# A nanobody against a cyanobacterial cyclic nucleotide-binding domain

A phenylalanine stands out from one helix of this target, a cyclic nucleotide-binding domain-containing protein from Cyanobacteriota. Beside it, a helix near the N-terminus runs into a short loop, and the starting nanobody (VHH) lies across both features. All structures and changes in binding here come from computation, not from measurement.

Target: MNLLDTMRALASKGEVVTLRSGDVLFRSGEMGESMYGILEGTIRLTWTAKDGKEGHEDIKAGNVFGAGALVMDNHQRLGTATAAEDSRLIEMNREKFLFAMQEAPMFAVELLASVDERLRDIKLASS

Starting nanobody: DVQLVESGGGLVQPGGSLRLSCAASESISGIDNVAWYRQGPGEQRELVAVINDDDETFYADSVKGRFTISRDNAKNMVYLLMSNLRPEDTAVYYCNRLMSKPWGQGTQVTVSS

Co-folded model of the target and the binder:
């Protein structure tokens, strides 16, 4: 079961989020209680680095994001998530996240792989 | 509260088939997600299959293509049809509402030559 399938398997009705192009899902500095998987569309994450430079990452359907707010003590969003096109997302709250970590062992492995791939992509793009 | 009781376990040869049953004490048409889990000897319990109230199904990669979860709301039953069984499928199998406790006693499946 891949990341999105696990998120869908654990979802209750009403945990699908629909966004129109330009809609803001969350803003930098907000407290977060969920992570998201992208069923359709594209989400742009934007942030301002300590040196004042702005960065962004586009995350496409099939991928997940937002787990940082579930694992960090302050639970804060480091960036702003905006729909770059009409999008459908699946939302996973912290309770379901912890359940998946315990009861679906490949979820943790695939989440780590997804994070590592995004880090590598950011490093390569900065070259 | 709806009670779910597992049955249908047994001893089976590799490559064999077995159908597990999950009987509910009352209507399951109002239950969102029902799951089968398994726990092998010395292993942590793992999620095996899920069926939601729209009859969408989800499977662990280790059983995908071999196991089929289904639901019969009229009979208040959820089933797990296991095909092409392997020794590593040997476990106690549990059925429960997704994320619910407590667990039942489960039903033993043993795949052995």

Numbering runs sequentially along each chain, not by an antibody scheme. In the binder, framework Y37 and CDR3 residues L98 and M99 gather around that phenylalanine, the target's F99. CDR1 residue N33 hydrogen-bonds to the backbone of the target's A9 and A11, while CDR2 residues V50 and F58 rest on the N-terminal helix. The binder's R45, D53 and E56 form salt bridges with the target's E103, K13 and R8, respectively.

Each design mutates the incumbent, the best binder so far, and is compared with it.

## L98Y

In the L98Y variant, predicted recognition of the target is poorer. The CDR3 leucine touches the target's L10 and F99, whereas tyrosine keeps only L10. The binder shifts, gaining a hydrogen bond from its D32 to the target's S12 but losing polar links to A11, K13 and E103. The ring may be too bulky for this spot.

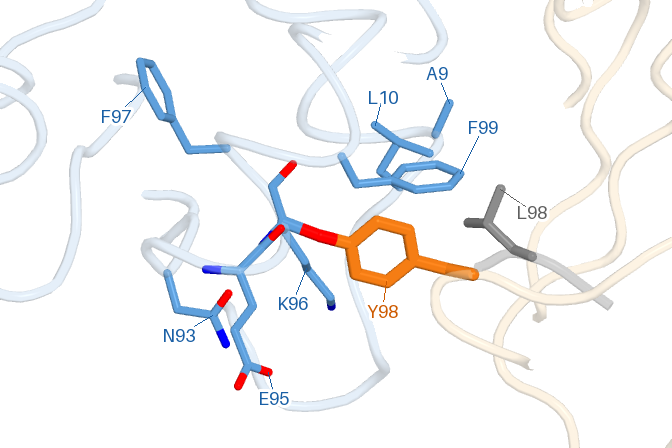
L98Y near the target's L10 and F99, with the old side chain gray, the new one orange and target residues blue. Dashes in these pictures mark polar contacts in a single prediction; the text counts only contacts that most of the models share.

## N33Y

With N33Y introduced, the computed affinity falls sharply. Asparagine bonds to the backbone of the target's A9 and A11, but the tyrosine variant has no reliable placement. A large ring probably cannot fit where the small amide does.

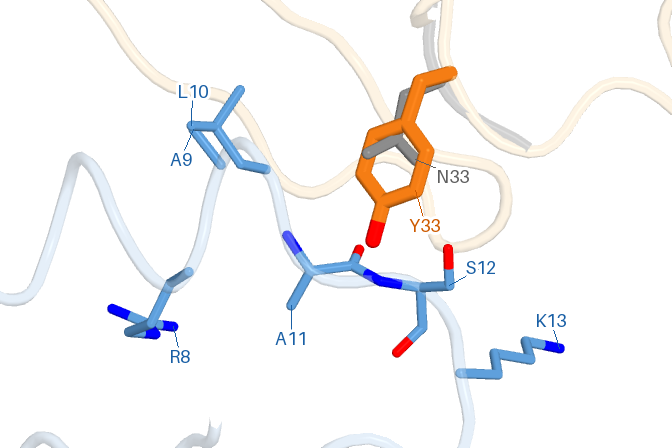
N33Y laid onto the earlier design's pose, beside target residues R8 to K13.

## D53Q and L98F

The variant with D53Q and L98F is predicted to bind less strongly than the incumbent. In CDR2, glutamine trades the salt bridge with the target's K13 for a backbone hydrogen bond to A11 and contact with S12 and K13. Phenylalanine retains leucine's partners, L10 and F99, but the binder's Y37 leaves F99 and its L47 loses a backbone bond to E103. Either the missing charge or the larger ring could be responsible.

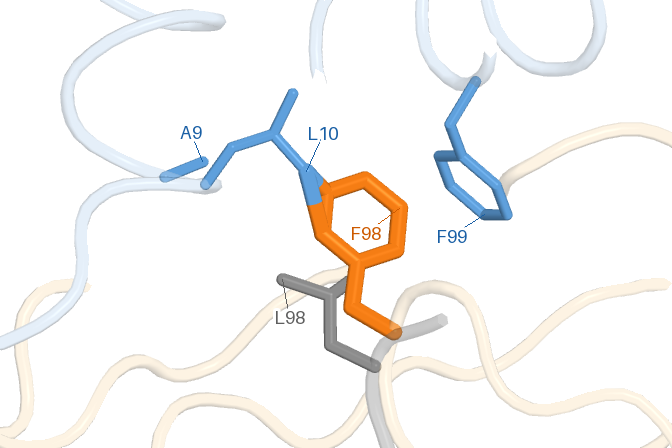
L98F with the target's A9, L10 and F99.

## N33L and L98F

Carrying N33L and L98F, the nanobody is probably a far weaker binder. No dependable complex emerges. Leucine cannot donate asparagine's hydrogen bonds to the target backbone, and since the previous design still docks with L98F, suspicion falls mainly on position 33.

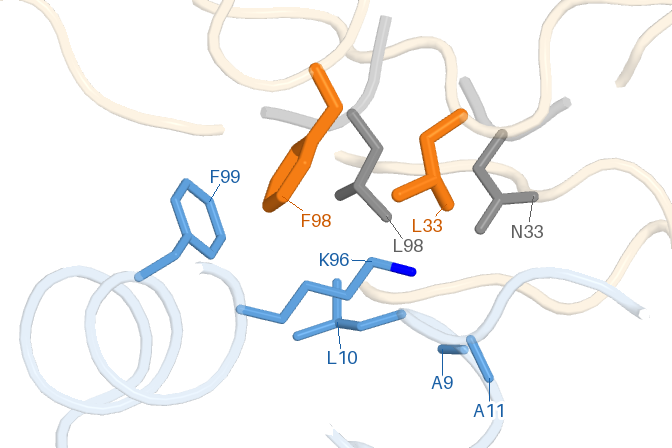
N33L and L98F among the target's A9, L10, A11, K96 and F99.

## V50E and L98N

In this model, V50E and L98N appear to leave the binder much worse at binding the target. Valine sits against the target's A9 and leucine against L10 and F99; with polar replacements, the binding mode is uncertain. Burying a carboxylate or an amide against hydrocarbon is costly, so either mutation could explain this.

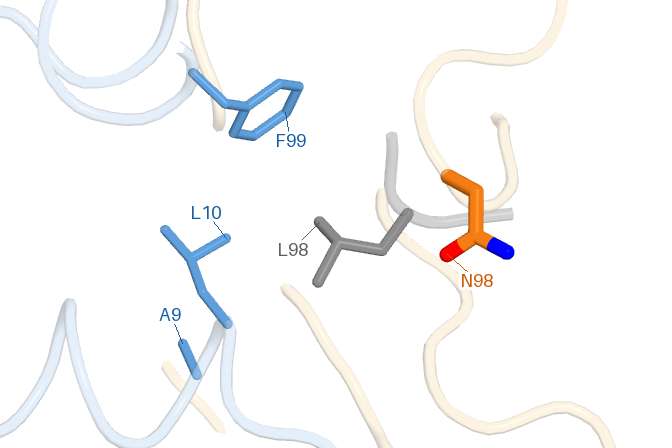
L98N laid onto the earlier design's pose, near the target's A9, L10 and F99.

## N33K

For this binder, N33K is predicted to help binding. Lysine keeps the hydrogen bond to the target's A9 backbone and lies against A9 and A11, although the bond to A11 goes and the binder's D53 loses some contact with K13. Backbone carbonyls at the end of a helix welcome a positive donor, which plausibly explains the gain. This design becomes the incumbent.

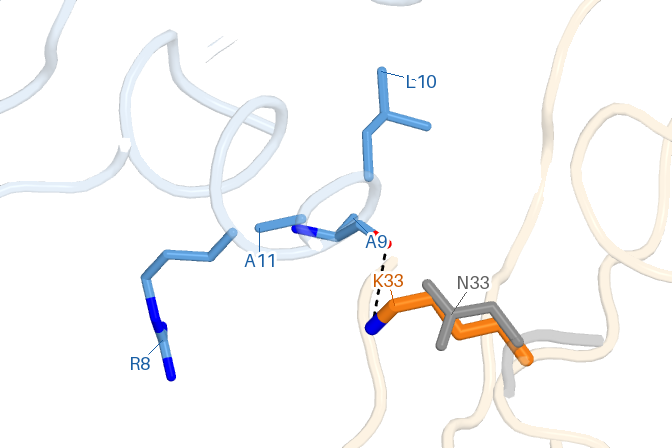
N33K beside the target's R8, A9, L10 and A11.

## L98N

In the variant with L98N as the only new mutation, modelled recognition is far poorer. Leucine's contacts with the target's L10 and F99 give way to no well-defined interface. Asparagine is similar in size, so polarity is the likely problem. It could also account for the earlier result with V50E, leaving that mutation unjudged.

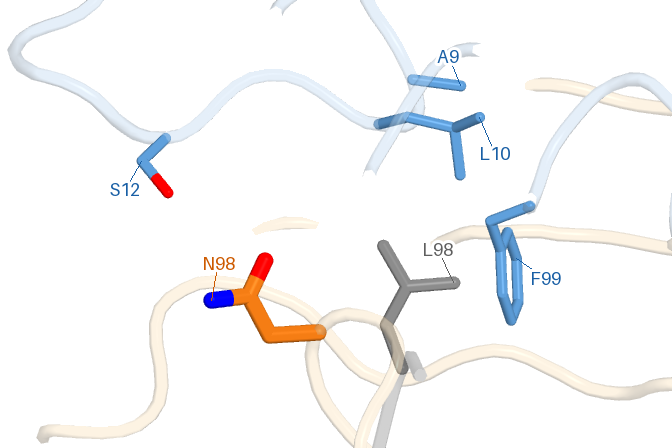
L98N near the target's A9, L10, S12 and F99.

## V50L and F58L

With V50L and F58L introduced, predicted affinity drops steeply. L50 meets the target's A9 more fully than valine does, but L58 touches only T6, where phenylalanine covers M1, D5, R8 and A9. The binder's K33 moves from A9 to S12, near the like-charged K96, and its Y37 leaves F99. Losing the broad ring is a plausible cause, though crowding at position 50 may contribute.

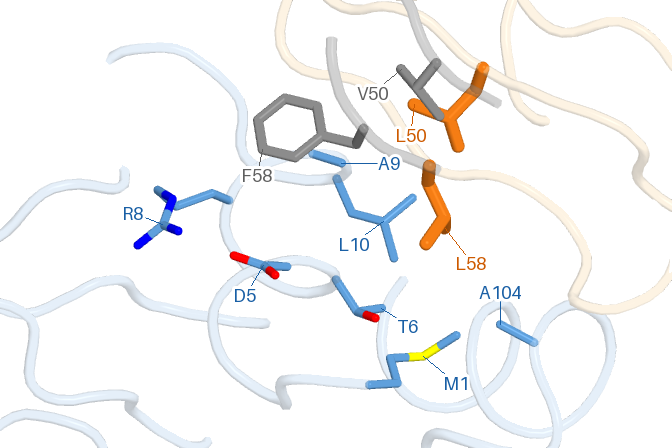
V50L and F58L with the target's M1, D5, T6, R8 and A9.

## K33N and Y59D

The variant with K33N and Y59D is expected to bind about as strongly as the incumbent. Asparagine regains its bonds to the target's A9 and A11, while CDR2 position 59 goes from a backbone hydrogen bond with M1 to a glancing contact. The binder shifts, picking up contacts with L10, S12 and F99 and shedding others with D5, E103 and P105. These changes may offset one another. The incumbent stays, with K33.

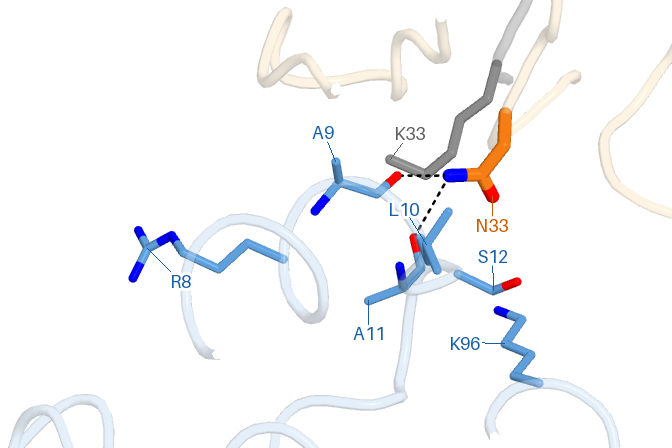
K33N beside target residues R8 to S12 and K96.

## D32E and N52D

Carrying D32E and N52D, the nanobody is probably a stronger binder. In CDR1, aspartate only grazes the target's S12, whereas the longer glutamate lies against it and hydrogen-bonds to the K13 backbone. The binder's K33 also gains a bond to the backbone of R8. CDR2 position 52 has no lasting contact before or after, so extra reach at 32 is the more visible explanation, though it is not isolated. Both mutations are carried forward.

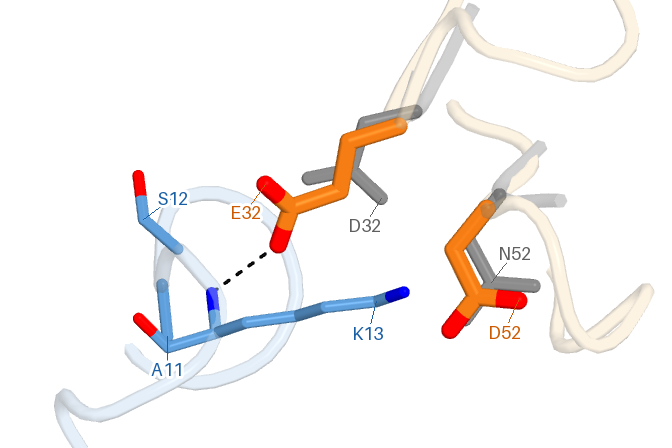
D32E and N52D near the target's A11, S12 and K13.

## M99I

In this model, M99I appears to leave the binder worse at binding the target. The CDR3 methionine stretches across the target's E95, K96 and F99, and isoleucine here reaches only K96 and F99. A flexible, unbranched chain probably follows this helical surface better than a short, branched one.

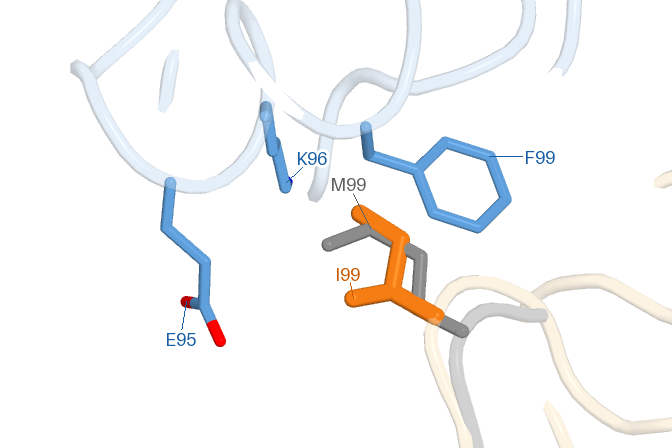
The binder's M99I against the target's E95, K96 and F99.

## L98I and S100A

For this binder, L98I with S100A is predicted to help binding. Isoleucine keeps the target's L10 but gives up F99, and the binder's L47 loses some contact with E103. Neither serine nor alanine at CDR3 position 100 engages the target consistently. The contacts do not explain the gain. The new incumbent includes both mutations.

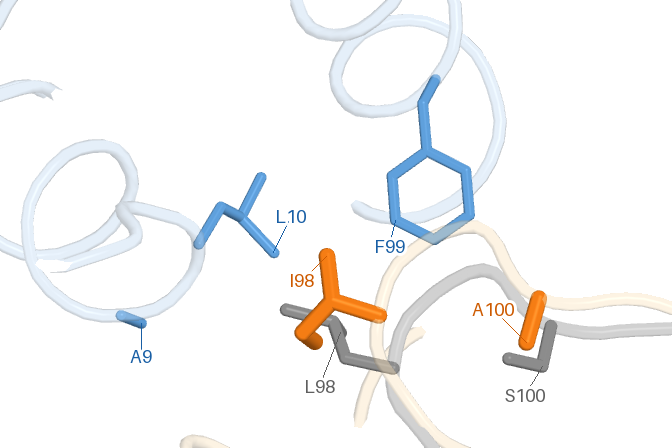
L98I and S100A with the target's A9, L10 and F99.

## D53Y and M99I

In the variant with D53Y and M99I, computed recognition is poorer. Tyrosine rests on the target's K13 but cannot replace aspartate's salt bridge. The binder's E32 loses some contact with K13, while its F58 picks up D5. Isoleucine keeps all of methionine's partners this time, yet M99I is unfavorable on its own, so the decline cannot be pinned on the lost charge.

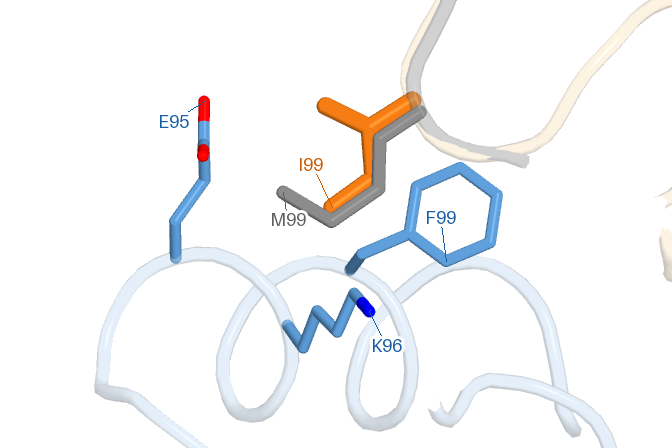
The binder's M99I with the target's E95, K96 and F99.

## F58Q

With F58Q introduced, modelled affinity falls a long way. Glutamine still touches the target's M1 and A9 and adds backbone hydrogen bonds to D5 and A9, but it loses R8. Elsewhere, the binder's Y37 leaves F99, and its D61 approaches the like-charged D5. Together with the earlier leucine variant, this suggests that the helix needs a flat aromatic face, for which new hydrogen bonds are a poor substitute.

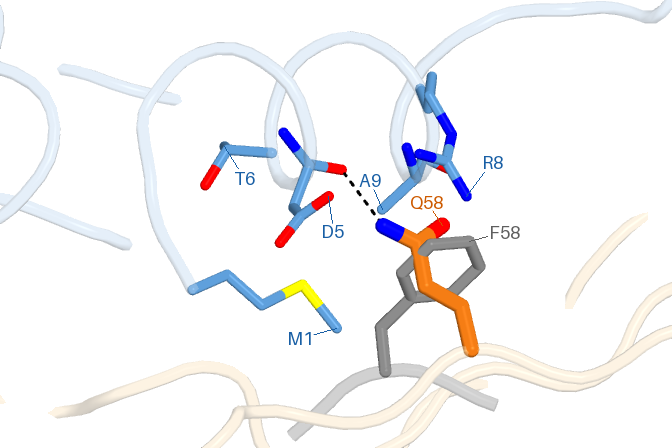
F58Q against the target's M1, D5, T6, R8 and A9.

## V50Y and D53L

The variant with V50Y and D53L is predicted to bind far less strongly than the incumbent. Tyrosine extends valine's contact from the target's A9 to R8, while leucine gives up the K13 salt bridge and finds no stable partner. The binder moves, breaking the bond from its K33 to A9 and taking its Y37 off F99. The ring may wedge the surfaces apart, though the lost charge could matter too.

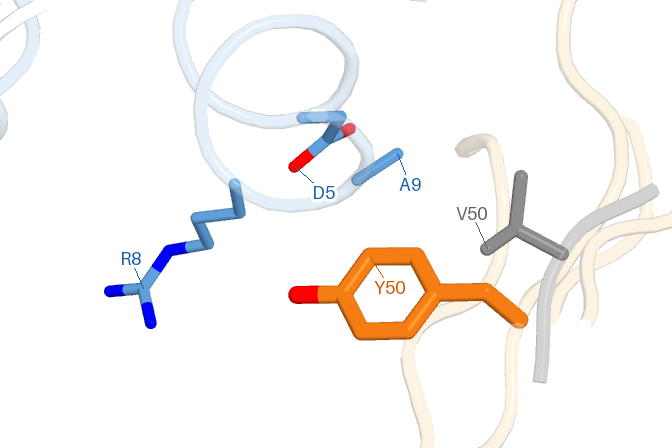
V50Y beside the target's D5, R8 and A9.

## K33L and I98L

Carrying K33L and I98L, the nanobody is probably a much weaker binder, and it cannot be placed with confidence. Position 98 merely returns to a leucine that sits against the target's L10 in earlier designs. The likelier cause is position 33, where leucine offers no donor to replace lysine's bonds to the backbone of R8, A9 and A11.

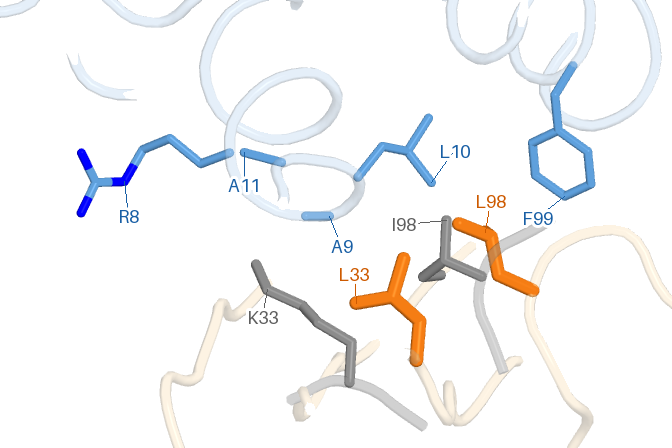
K33L and I98L near target residues R8 to A11 and F99.

## F58Y and I98V

In this model, F58Y and I98V appear to leave the binder worse at binding the target. Tyrosine preserves the ring's contacts with the target's M1, R8 and A9, while the smaller valine hardly reaches L10. Underfilling at position 98 is the visible change, but a cost from the added hydroxyl cannot be excluded.

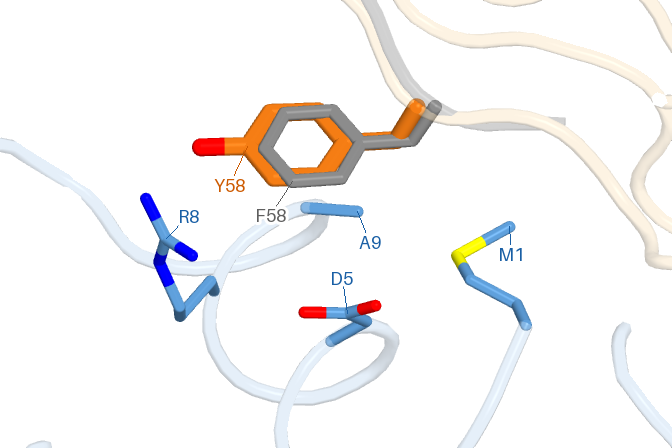
F58Y against the target's M1, D5, R8 and A9.

## E32D and I98L

For this binder, E32D with I98L is expected to hinder binding. Aspartate withdraws from the target's K13 and only brushes S12, and the binder's K33 loses its bond to R8. Leucine regains F99 alongside L10. Since D52 and A100 remain, at least one of E32 and I98 seems to contribute in its own right.

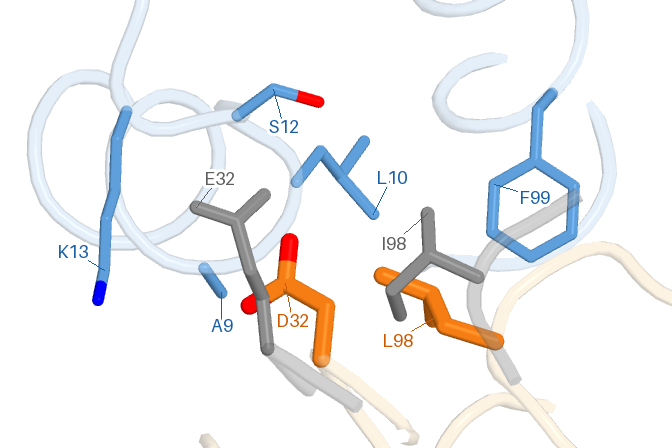
E32D and I98L with the target's A9, L10, S12, K13 and F99.

## K33W and M99N

In the variant with K33W and M99N, predicted recognition is far poorer. No trustworthy interface remains. Tryptophan puts a rigid ring where lysine reaches the target's backbone, and asparagine removes methionine's nonpolar cover over E95, K96 and F99. The effects cannot be separated, although the result echoes N33Y.

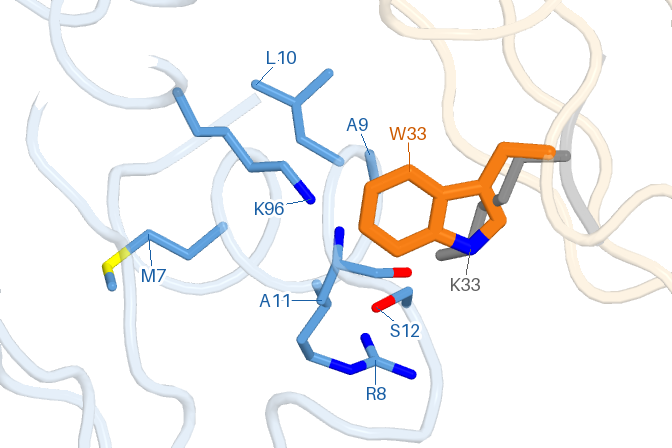
K33W laid onto the earlier design's pose, beside target residues M7 to S12 and K96.

## The resulting design

The best design overall carries D32E, N33K, N52D, L98I and S100A. It is predicted to bind far better than the starting nanobody, with a confidently modelled interface.

Its sequence: DVQLVESGGGLVQPGGSLRLSCAASESISGIEKVAWYRQGPGEQRELVAVIDDDDETFYADSVKGRFTISRDNAKNMVYLLMSNLRPEDTAVYYCNRIMAKPWGQGTQVTVSS

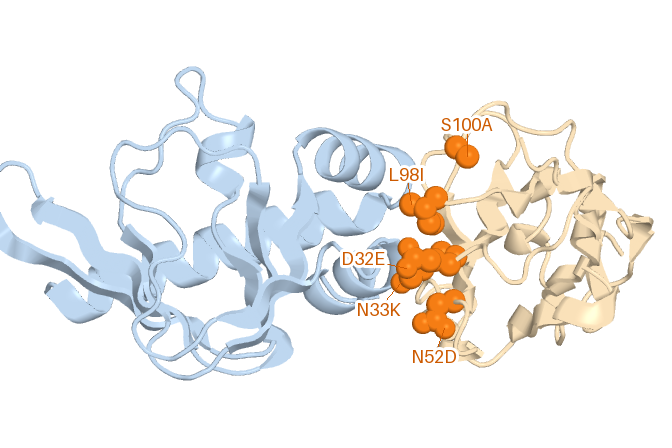
The whole complex, with the target pale blue, the binder pale orange and side chains that differ from the start as orange spheres.

## What this target wants from a binder

At the end of the target's N-terminal helix, the predictions favor a slender hydrogen-bond donor at binder position 33. Lysine does best, asparagine is workable, and every design with leucine or an aromatic residue there loses a reliable placement. Glutamate at 32 appears to help by reaching the target's S12 and K13.

Along that helix, they favor phenylalanine at binder position 58, covering the target's M1, R8 and A9, with a small valine at 50. In CDR3, they favor isoleucine or leucine at 98 against the target's L10, and methionine at 99 across E95, K96 and F99. The binder's framework Y37 also rests on F99, a contact lost in several designs predicted to be weaker.

Around these contacts, the best model pairs the binder's D53 and D54 with the target's K13, its E56 with R8, and its R45 with E103. Only D53 among them is varied, always alongside another mutation, so the case for keeping these charges is suggestive.

The predictions argue against polar or aromatic residues at binder position 98, isoleucine at 99 and removing the ring at 58. Less firmly, they also argue against enlarging position 50 or neutralizing position 53.